The target is DNA polymerase III subunit psi.

Target sequence: MQDSIKLQLMGVQTWELIHPERIPVRSQALLSLRVDCRLLFVSSVKPIDDSALFYQKILKAMTLELTDTLHISPEQLLLLDGEHIPEWIWFAGDDKAIERFTQLTQQYQLSPPPKKLVSPHLTNINGNDMERRALWNQIRAYG

Starting antibody Fv, with heavy and light chains each numbered sequentially: VH: EVQLQESGPSLVKPSQTLSLTCSVTGDSSPNSVRSWIRKFPGNKLEYMGYINYSGKTYYHPSLKSRISITRDTSKNQHYLQLSSVTTEDTATYYCANLFRAYWGEGTLVTVSA VL: DIVLTQSPATLSVTPGDSVSLSCRASQSIKESLHWYQQKSHESPRLLIKYVYLLLSGIPSRFSGSGSGTDFTLSINSVETEDFGMYFCQQTSSKPPTFGGGTKLEIK

Modelled complex:
């Protein structure tokens, strides 16, 4: 039963179960990026195995190495302390992260602004010529 | 981790220019945006403006004609100048980073004849 | 400018009480609302980012809720170190603006 009355009576507890991203499960440390971080990869899925190989291939074409990058989850984006902003931010498979980043950048008018890449999850690009081409078109548009 | 410290005169006469320095130590980035915020008597907070790495500034419209924010990245210092001050500019002045995760200790500046 | 209205202006409580501090925005700011604590002669301390994100080092008795225009900071079982000023701040649009504050004081 998703009884609205029962959910209301259990309010806070049930609401927390439905919206875990909005309720602190535990306290969170602010995230400080290394000053030499050039690309922030934002995805709920960490690049591993074949996705990691594909990820490295894309990075090399951008003249980047894995050590120039950091993977974070979309939730961790809000924990950035703002001390270092990378050259690139890549959103792979999470539209909510894009909306939150847009809110962050609108009020600060960063100059130069971070270069933004948007794609599906890596597993949905690898082996998909249309999605790979769409990603490359974005990269090339920045010069 | 990142520590910010304001410094400058605590007393300024009306019509003079208020000048403050923000010194940054710890794990700071030369690309950091630094902002200035002030707290008036009565606990009202006002965002004043910022400067970024490229030297671009943003100033609150109410201050635009009187404010200047500059920096020296080699010293990791940021500077606030507010010209033509009046007693209404008496406040505690803070520097902070982009997302206001790190604040300086604040410095009280009194504008008085 | 987006106006944030905090209420009450002063809240007098006994340690052990649970309290709620209100912050209302003049227009929707979605979830771009942050809470700060400021004790006498100290700089503001960020407690909660984006309504809900409790930062490390902040006691778990603090929590935040709300969205849109109505937001609440809750303190379960207030302790003596919690007394001081509490400010909300929005970052939805420029300039970032602050509420007028709520003073939490001992009864």
């Amino acid at each position: 039963m998703q009884d609205s009355i029962k959910l209301q009576l259990m309010g806070v507890q049930t609401w927390e179960l439905i919206h875990p991203e909005r309720i602190p499960v535990r306290s969170q440390a602010l995230l400080s990026l290394r000053v030499d971080c050039r690309l922030l990869f934002v995805s709920s899925v960490k690049p591993i195995d074949d996705s990691a190989l594909f990820y490295q291939k894309i990075l090399k074409a951008m003249t980047l190495e894995l050590t120039d990058t950091l993977h974070i989850s979309p939730e961790q984006l809000l924990l950035l302390d703002g001390e270092h902003i990378p050259e690139w931010i890549w959103f792979a498979g999470d539209d909510k992260a894009i909306e939150r980043f847009t809110q962050l950048t609108q009020q600060y008018q960063l100059s130069p602004p971070p270069k933004k890449l948007v794609s599906p999850h890596l597993t949905n690009i690898n082996g998909n010529d249309m999605e790979r081409r769409a990603l490359w078109n974005q990269i090339r548009a920045y010069g | 981790e990142v520590q910010l410290q304001e410094s400058g005169p605590s007393l300024v006469k009306p019509s003079q220019t208020l000048s403050l320095t923000c010194s940054v130590t710890g794990d700071s980035s030369p690309n950091s945006v630094r902002s200035w915020i002030r707290k008036f008597p009565g606990n009202k907070l006002e965002y004043m403006g910022y400067i970024n790495y490229s030297g671009k500034t943003y100033y609150h419209p109410s201050l635009k004609s009187r404010i200047s924010i500059t920096r020296d990245t080699s010293k990791n210092q940021h500077y606030l100048q507010l010209s033509s001050v009046t007693t209404e500019d008496t406040a505690t002045y803070y520097c902070a980073n982009l997302f206001r995760a790190y604040w300086g200790e604040g410095t009280l500046v009194t504008v008085s004849a | 400018d987006i106006v944030l209205t905090q209420s009450p202006a002063t809240l007098s409580v006994t340690p052990g009480d649970s309290v709620s501090l209100s912050c209302r925005a003049s227009q929707s700011i979605k979830e771009s609302l942050h809470w700060y604590q400021q004790k006498s002669h100290e700089s503001p301390r960020l407690l909660i980012k984006y309504v809900y994100l409790l930062l490390s080092g902040i006691p778990s008795r603090f929590s935040g809720s709300g969205s849109g225009t109505d937001f609440t900071l809750s303190i379960n079982s207030v302790e003596t170190e919690d007394f001081g000023m509490y400010f909300c701040q929005q970052t939805s649009s420029k300039p970032p603006t602050f509420g007028g504050g709520t003073k939490l004081e001992i009864k």

Every structure and outcome here reflects a computational prediction of the interface, not a laboratory measurement.

## Candidate 1

With heavy R100L and light S56E, predicted binding improved over the starting design, our initial reference. In CDR-H3, leucine gave up the arginine's hydrogen bond to target Tyr108 and found no lasting partner. In CDR-L2, glutamate kept the serine's backbone hydrogen bond to target Gln28 and its packing on Ala29. These contacts don't explain the gain, and neither mutation was tested alone. We carried both forward as the new reference.

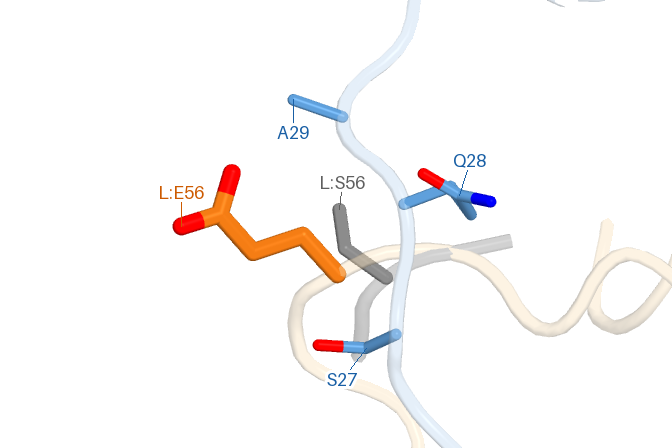
Light S56E beside target Ser27, Gln28 and Ala29, with the old side chain gray, the new one orange and the target blue. In every panel, a dashed line is a polar contact in that particular model; a bond that most other predictions lack is treated as absent in the text.

## Candidate 2

Next came heavy Y50F, with no real change in computed binding. Removing this CDR-H2 hydroxyl cost a hydrogen bond to the backbone of target Gln107, but the ring still lay against Tyr108 and now touched Gln109. The hydroxyl seemed dispensable, and we kept the reference.

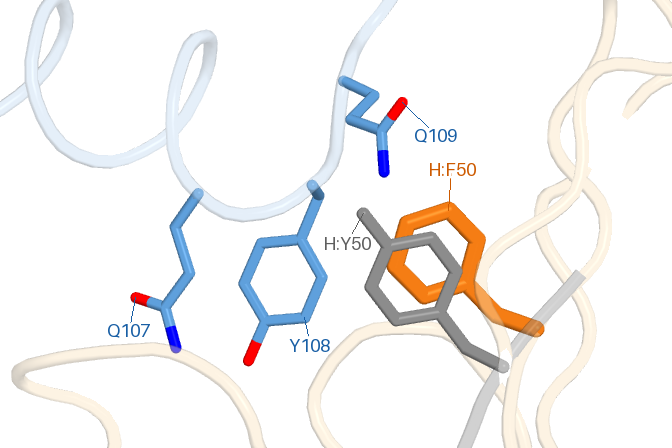
Heavy Y50F with target Gln107, Tyr108 and Gln109.

## Candidate 3

The variant with heavy L98S and light K49L was predicted to bind far more weakly than the reference. Heavy Leu98, in CDR-H3, had packed against target Gly82 and Tyr108, while light Lys49, in the framework, had hydrogen-bonded to the backbone of Leu78 and Leu80. The variant could not be placed reliably on the target. Losing either the hydrophobic bulk or the hydrogen-bond donor could have been responsible.

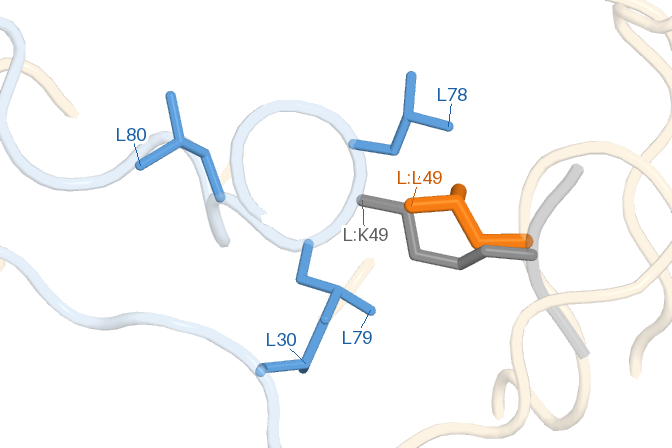
Light K49L, laid onto the earlier design's pose, near target Leu30, Leu78, Leu79 and Leu80.

## Candidate 4

With heavy R34G and L98Y, predicted binding held steady. Glycine removed the CDR-H1 salt bridge to target Glu83. Tyrosine at 98 stayed against target Tyr108, let go of Gly82 and hydrogen-bonded to the backbone of Gln109. Either the salt bridge mattered little or new contacts made up for it. The reference stood.

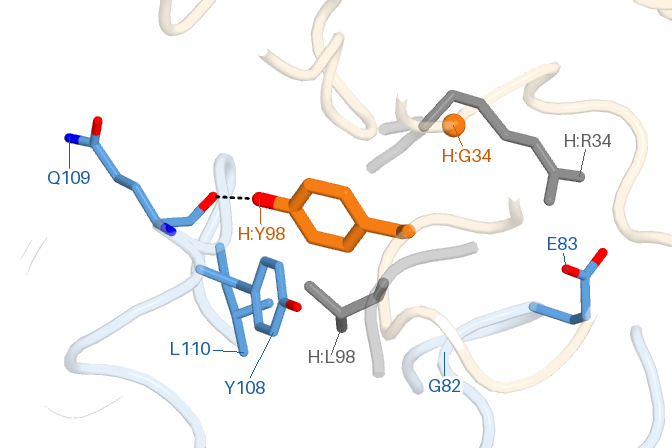
Heavy L98Y and R34G with target Gly82, Glu83, Tyr108, Gln109 and Leu110.

## Candidate 5

For light E56P, the prediction was a step back from the reference. Proline rested against target Gln28 and Leu30, but the backbone hydrogen bond to Gln28 and the packing on Ala29 disappeared. Proline has no amide hydrogen to donate and restricts the backbone, which probably spoiled this pairing of main chains.

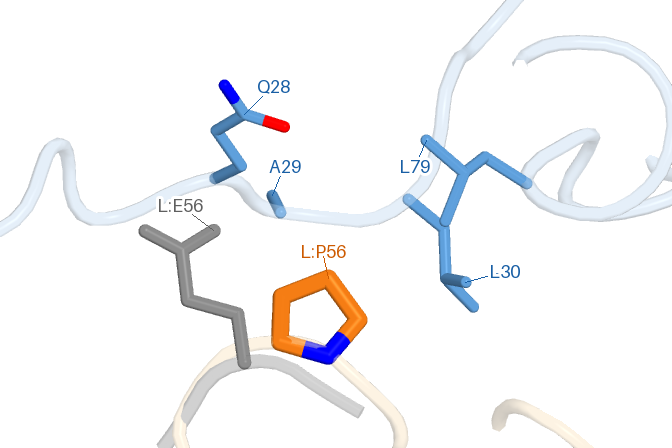
Light E56P, with the old binder laid onto the new pose, near target Gln28, Ala29, Leu30 and Leu79.

## Candidate 6

The variant with light L54I and L55S was expected to bind less strongly than the reference. In CDR-L2, isoleucine preserved the packing on target Ser27 and the backbone bond to Gln28. Serine at 55 gained a backbone hydrogen bond to Ser27 but lost the leucine's contact with Leu30. That missing hydrophobic contact was a plausible cause, though the pair left the question open.

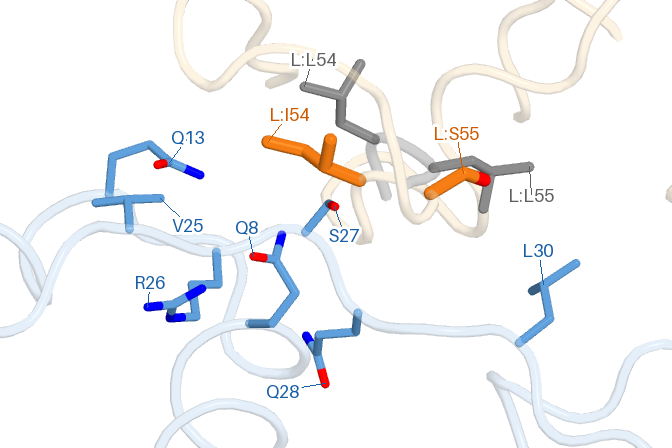
Light L54I and L55S near target Val25, Arg26, Ser27, Gln28 and Leu30.

## Candidate 7

With heavy Y53F, modelled binding stayed level. This CDR-H2 tyrosine had only grazed target Ser111, and phenylalanine settled against Pro112. Aromatic rings often sit well on proline, but here the contact brought no clear benefit, so we kept tyrosine.

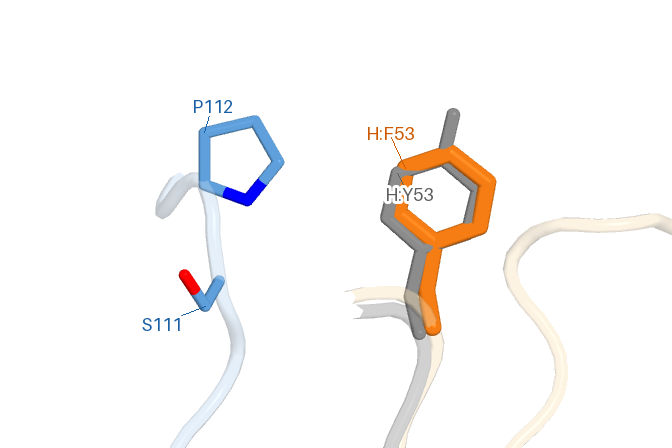
Heavy Y53F beside target Ser111 and Pro112.

## Candidate 8

For heavy Y102F with light S32D, the prediction was essentially unchanged from the reference. In CDR-H3, phenylalanine still packed on target Asp81 but lost the hydrogen bond to it and the contact with Glu83. In CDR-L1, where serine had lacked a steady partner, aspartate formed a salt bridge with target Arg100. Gain and loss may have cancelled, and we kept neither mutation.

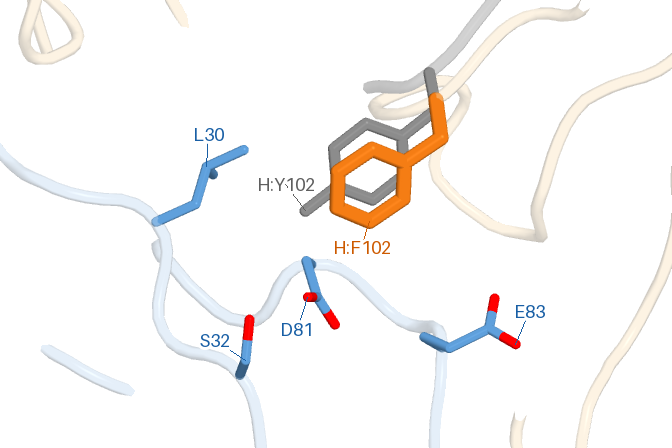
Heavy Y102F near target Leu30, Ser32, Asp81 and Glu83.

## Candidate 9

The variant with heavy F99R and light S93G was predicted to bind much less strongly. Heavy Phe99, in CDR-H3, had nestled among target Leu80, Asp81, Gly82 and Leu104. Arginine hydrogen-bonded to the Leu80 backbone and still touched Asp81 and Gly82, but no longer packed on either leucine. Glycine in CDR-L3 removed only a faint contact with target Gln107. Putting a charge into a partly hydrophobic site seemed the likelier culprit, although it was not tested alone.

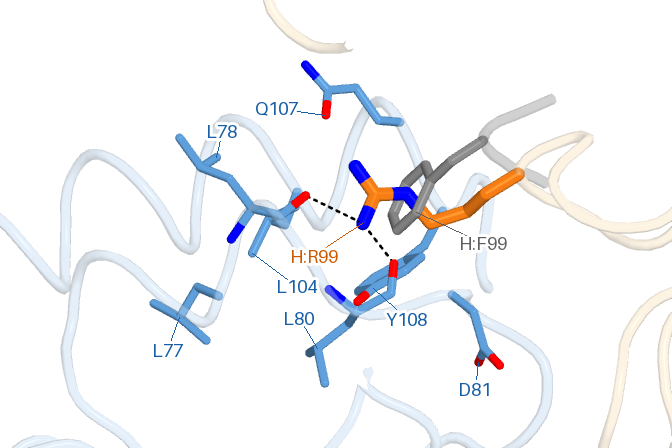
Heavy F99R among target Leu77, Leu78, Leu80, Asp81, Leu104, Gln107 and Tyr108.

## Candidate 10

With light L53I and E56T, computed binding held about even. In CDR-L2, isoleucine kept target Leu78 but lost Leu79. Threonine retained the backbone pairing with target Gln28 and added hydrogen bonds to the backbone of Gln28 and Ala29. Position 56 appeared to accept different side chains provided the main chains stayed paired. The reference remained.

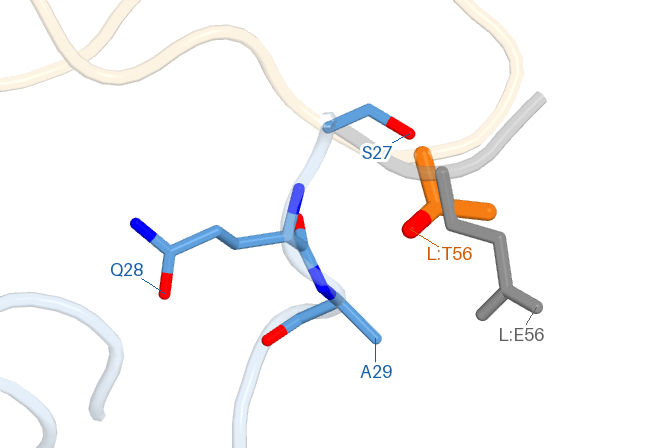
Light E56T beside target Ser27, Gln28 and Ala29.

## Candidate 11

For heavy Y102H with light T91I, predicted binding fell below the reference. Histidine kept the hydrogen bond and packing with target Asp81, while isoleucine in CDR-L3 only brushed Gln107, as threonine had. Heavy positions 102 and 97 both lost contact with target Glu83, but that had also happened in candidate 8 without a net penalty. The contacts offered no clear explanation.

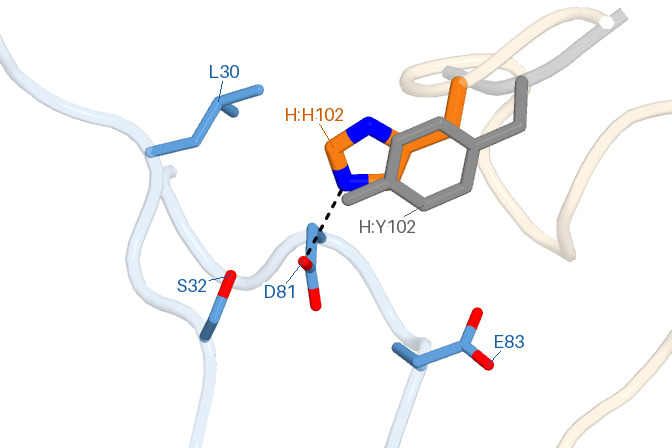
Heavy Y102H near target Leu30, Ser32, Asp81 and Glu83.

## Candidate 12

The variant with heavy S29N and light L55Y was expected to bind far more weakly. Asparagine in CDR-H1 still hydrogen-bonded to the backbone of target Glu83, and tyrosine still leaned on Leu30. The larger ring may have fitted poorly, but such similar contacts did not account for so large a drop.

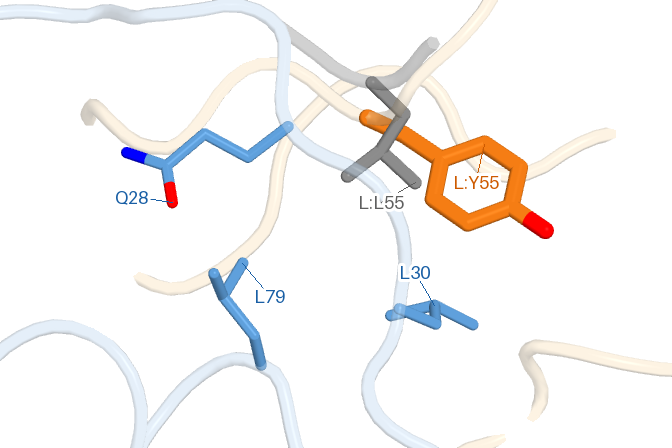
Light L55Y near target Gln28, Leu30 and Leu79.

## Candidate 13

With heavy S54D, predicted binding improved greatly over the reference. This CDR-H2 serine had simply rested against target Ser111. Aspartate hydrogen-bonded to Ser111 through both side chain and backbone, and packed on Ser111 and Pro112. Nearby, heavy Asn52 gained packing on target Leu110 and Ser111 and a hydrogen bond to the Ser111 backbone. A short carboxylate is a good partner for a serine hydroxyl, and it probably helped seat the whole loop. This became the new reference.

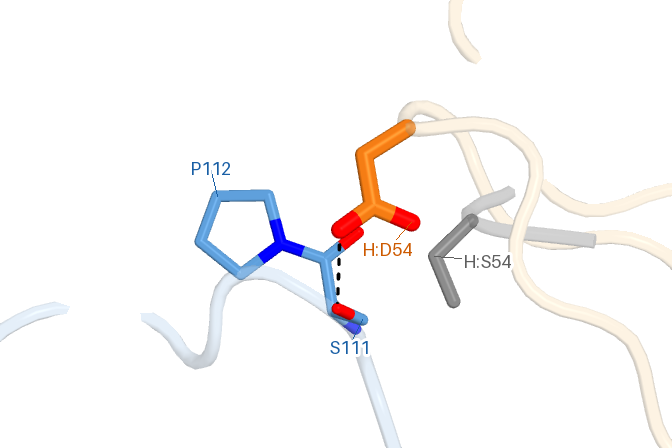
Heavy S54D beside target Ser111 and Pro112.

## Candidate 14

For light K49F, the prediction was a large decline from the reference. Phenylalanine packed against target Leu30 and Leu78 but could not replace the lysine's hydrogen bonds to the Leu78 and Leu80 backbone. Other contacts went too, including heavy Asp54 against target Pro112. This single mutation suggested that the site, despite its leucines, needed a donor for its backbone carbonyls.

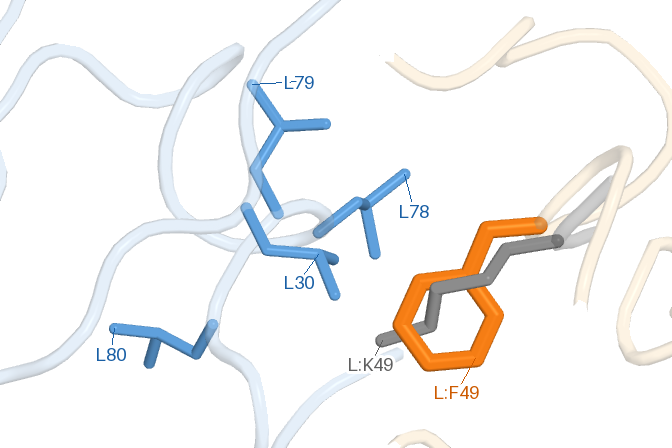
Light K49F among target Leu30, Leu78, Leu79 and Leu80.

## Candidate 15

The variant with heavy N97R and light L55Y was predicted to bind far less strongly than the reference. Heavy Asn97, in CDR-H3, had hydrogen-bonded to the backbone of target Asp81, and light Leu55 had packed on Leu30. No dependable arrangement of the complex emerged. Both mutations added bulk, and L55Y had appeared in another steep decline, but neither was isolated.

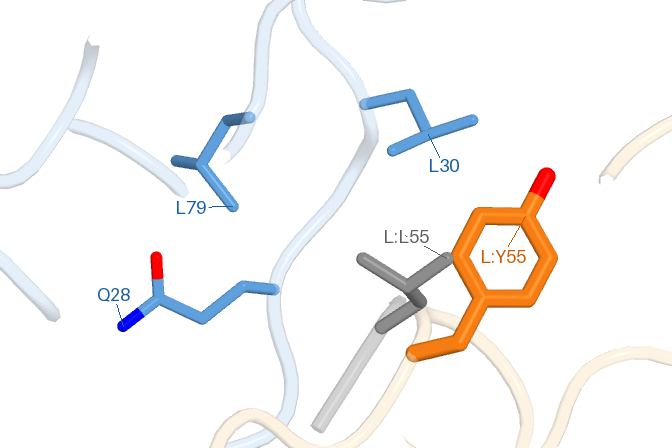
Light L55Y near target Gln28, Leu30 and Leu79.

## What the predictions favored

The best design was candidate 13, carrying heavy R100L, heavy S54D and light S56E. Its interface was modelled confidently, and its predicted binding was far better than at the start.

Final sequence: VH: EVQLQESGPSLVKPSQTLSLTCSVTGDSSPNSVRSWIRKFPGNKLEYMGYINYDGKTYYHPSLKSRISITRDTSKNQHYLQLSSVTTEDTATYYCANLFLAYWGEGTLVTVSA VL: DIVLTQSPATLSVTPGDSVSLSCRASQSIKESLHWYQQKSHESPRLLIKYVYLLLEGIPSRFSGSGSGTDFTLSINSVETEDFGMYFCQQTSSKPPTFGGGTKLEIK

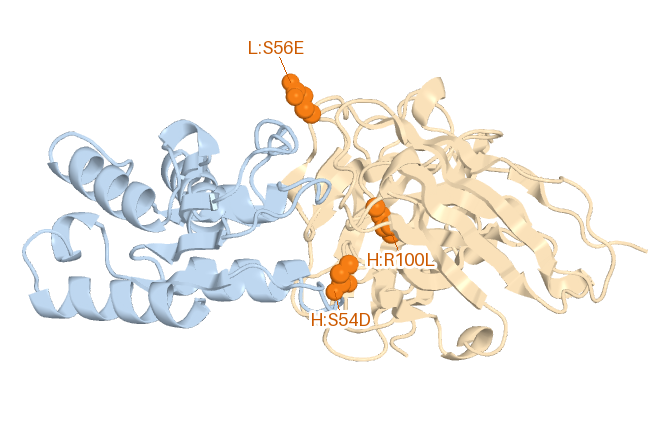
The final complex, with the target pale blue, the binder pale orange and side chains that differ from the start as orange spheres.

The clearest preferences came from single mutations. The predictions favored aspartate at heavy 54 to engage target Ser111, lysine at light 49 to reach the backbone of Leu78 and Leu80, and a residue at light 56 whose backbone could pair with Gln28.

Paired mutations pointed, less firmly, to phenylalanine at heavy 99 against target Leu80 and Leu104, leucine or tyrosine at heavy 98 against Tyr108, leucine at light 55 against Leu30, and a compact polar residue at heavy 97 beside Asp81. The rings at heavy 50 and 53 could each do without their hydroxyl.

The mutations to avoid, by these predictions, were phenylalanine at light 49 and proline at light 56. Leucine at light 49, serine or tyrosine at light 55, serine at heavy 98 and arginine at heavy 97 or 99 were also suspect. Overall, the models favored polar partners for the target's exposed backbone and well-sized hydrophobic side chains for its leucines and Tyr108.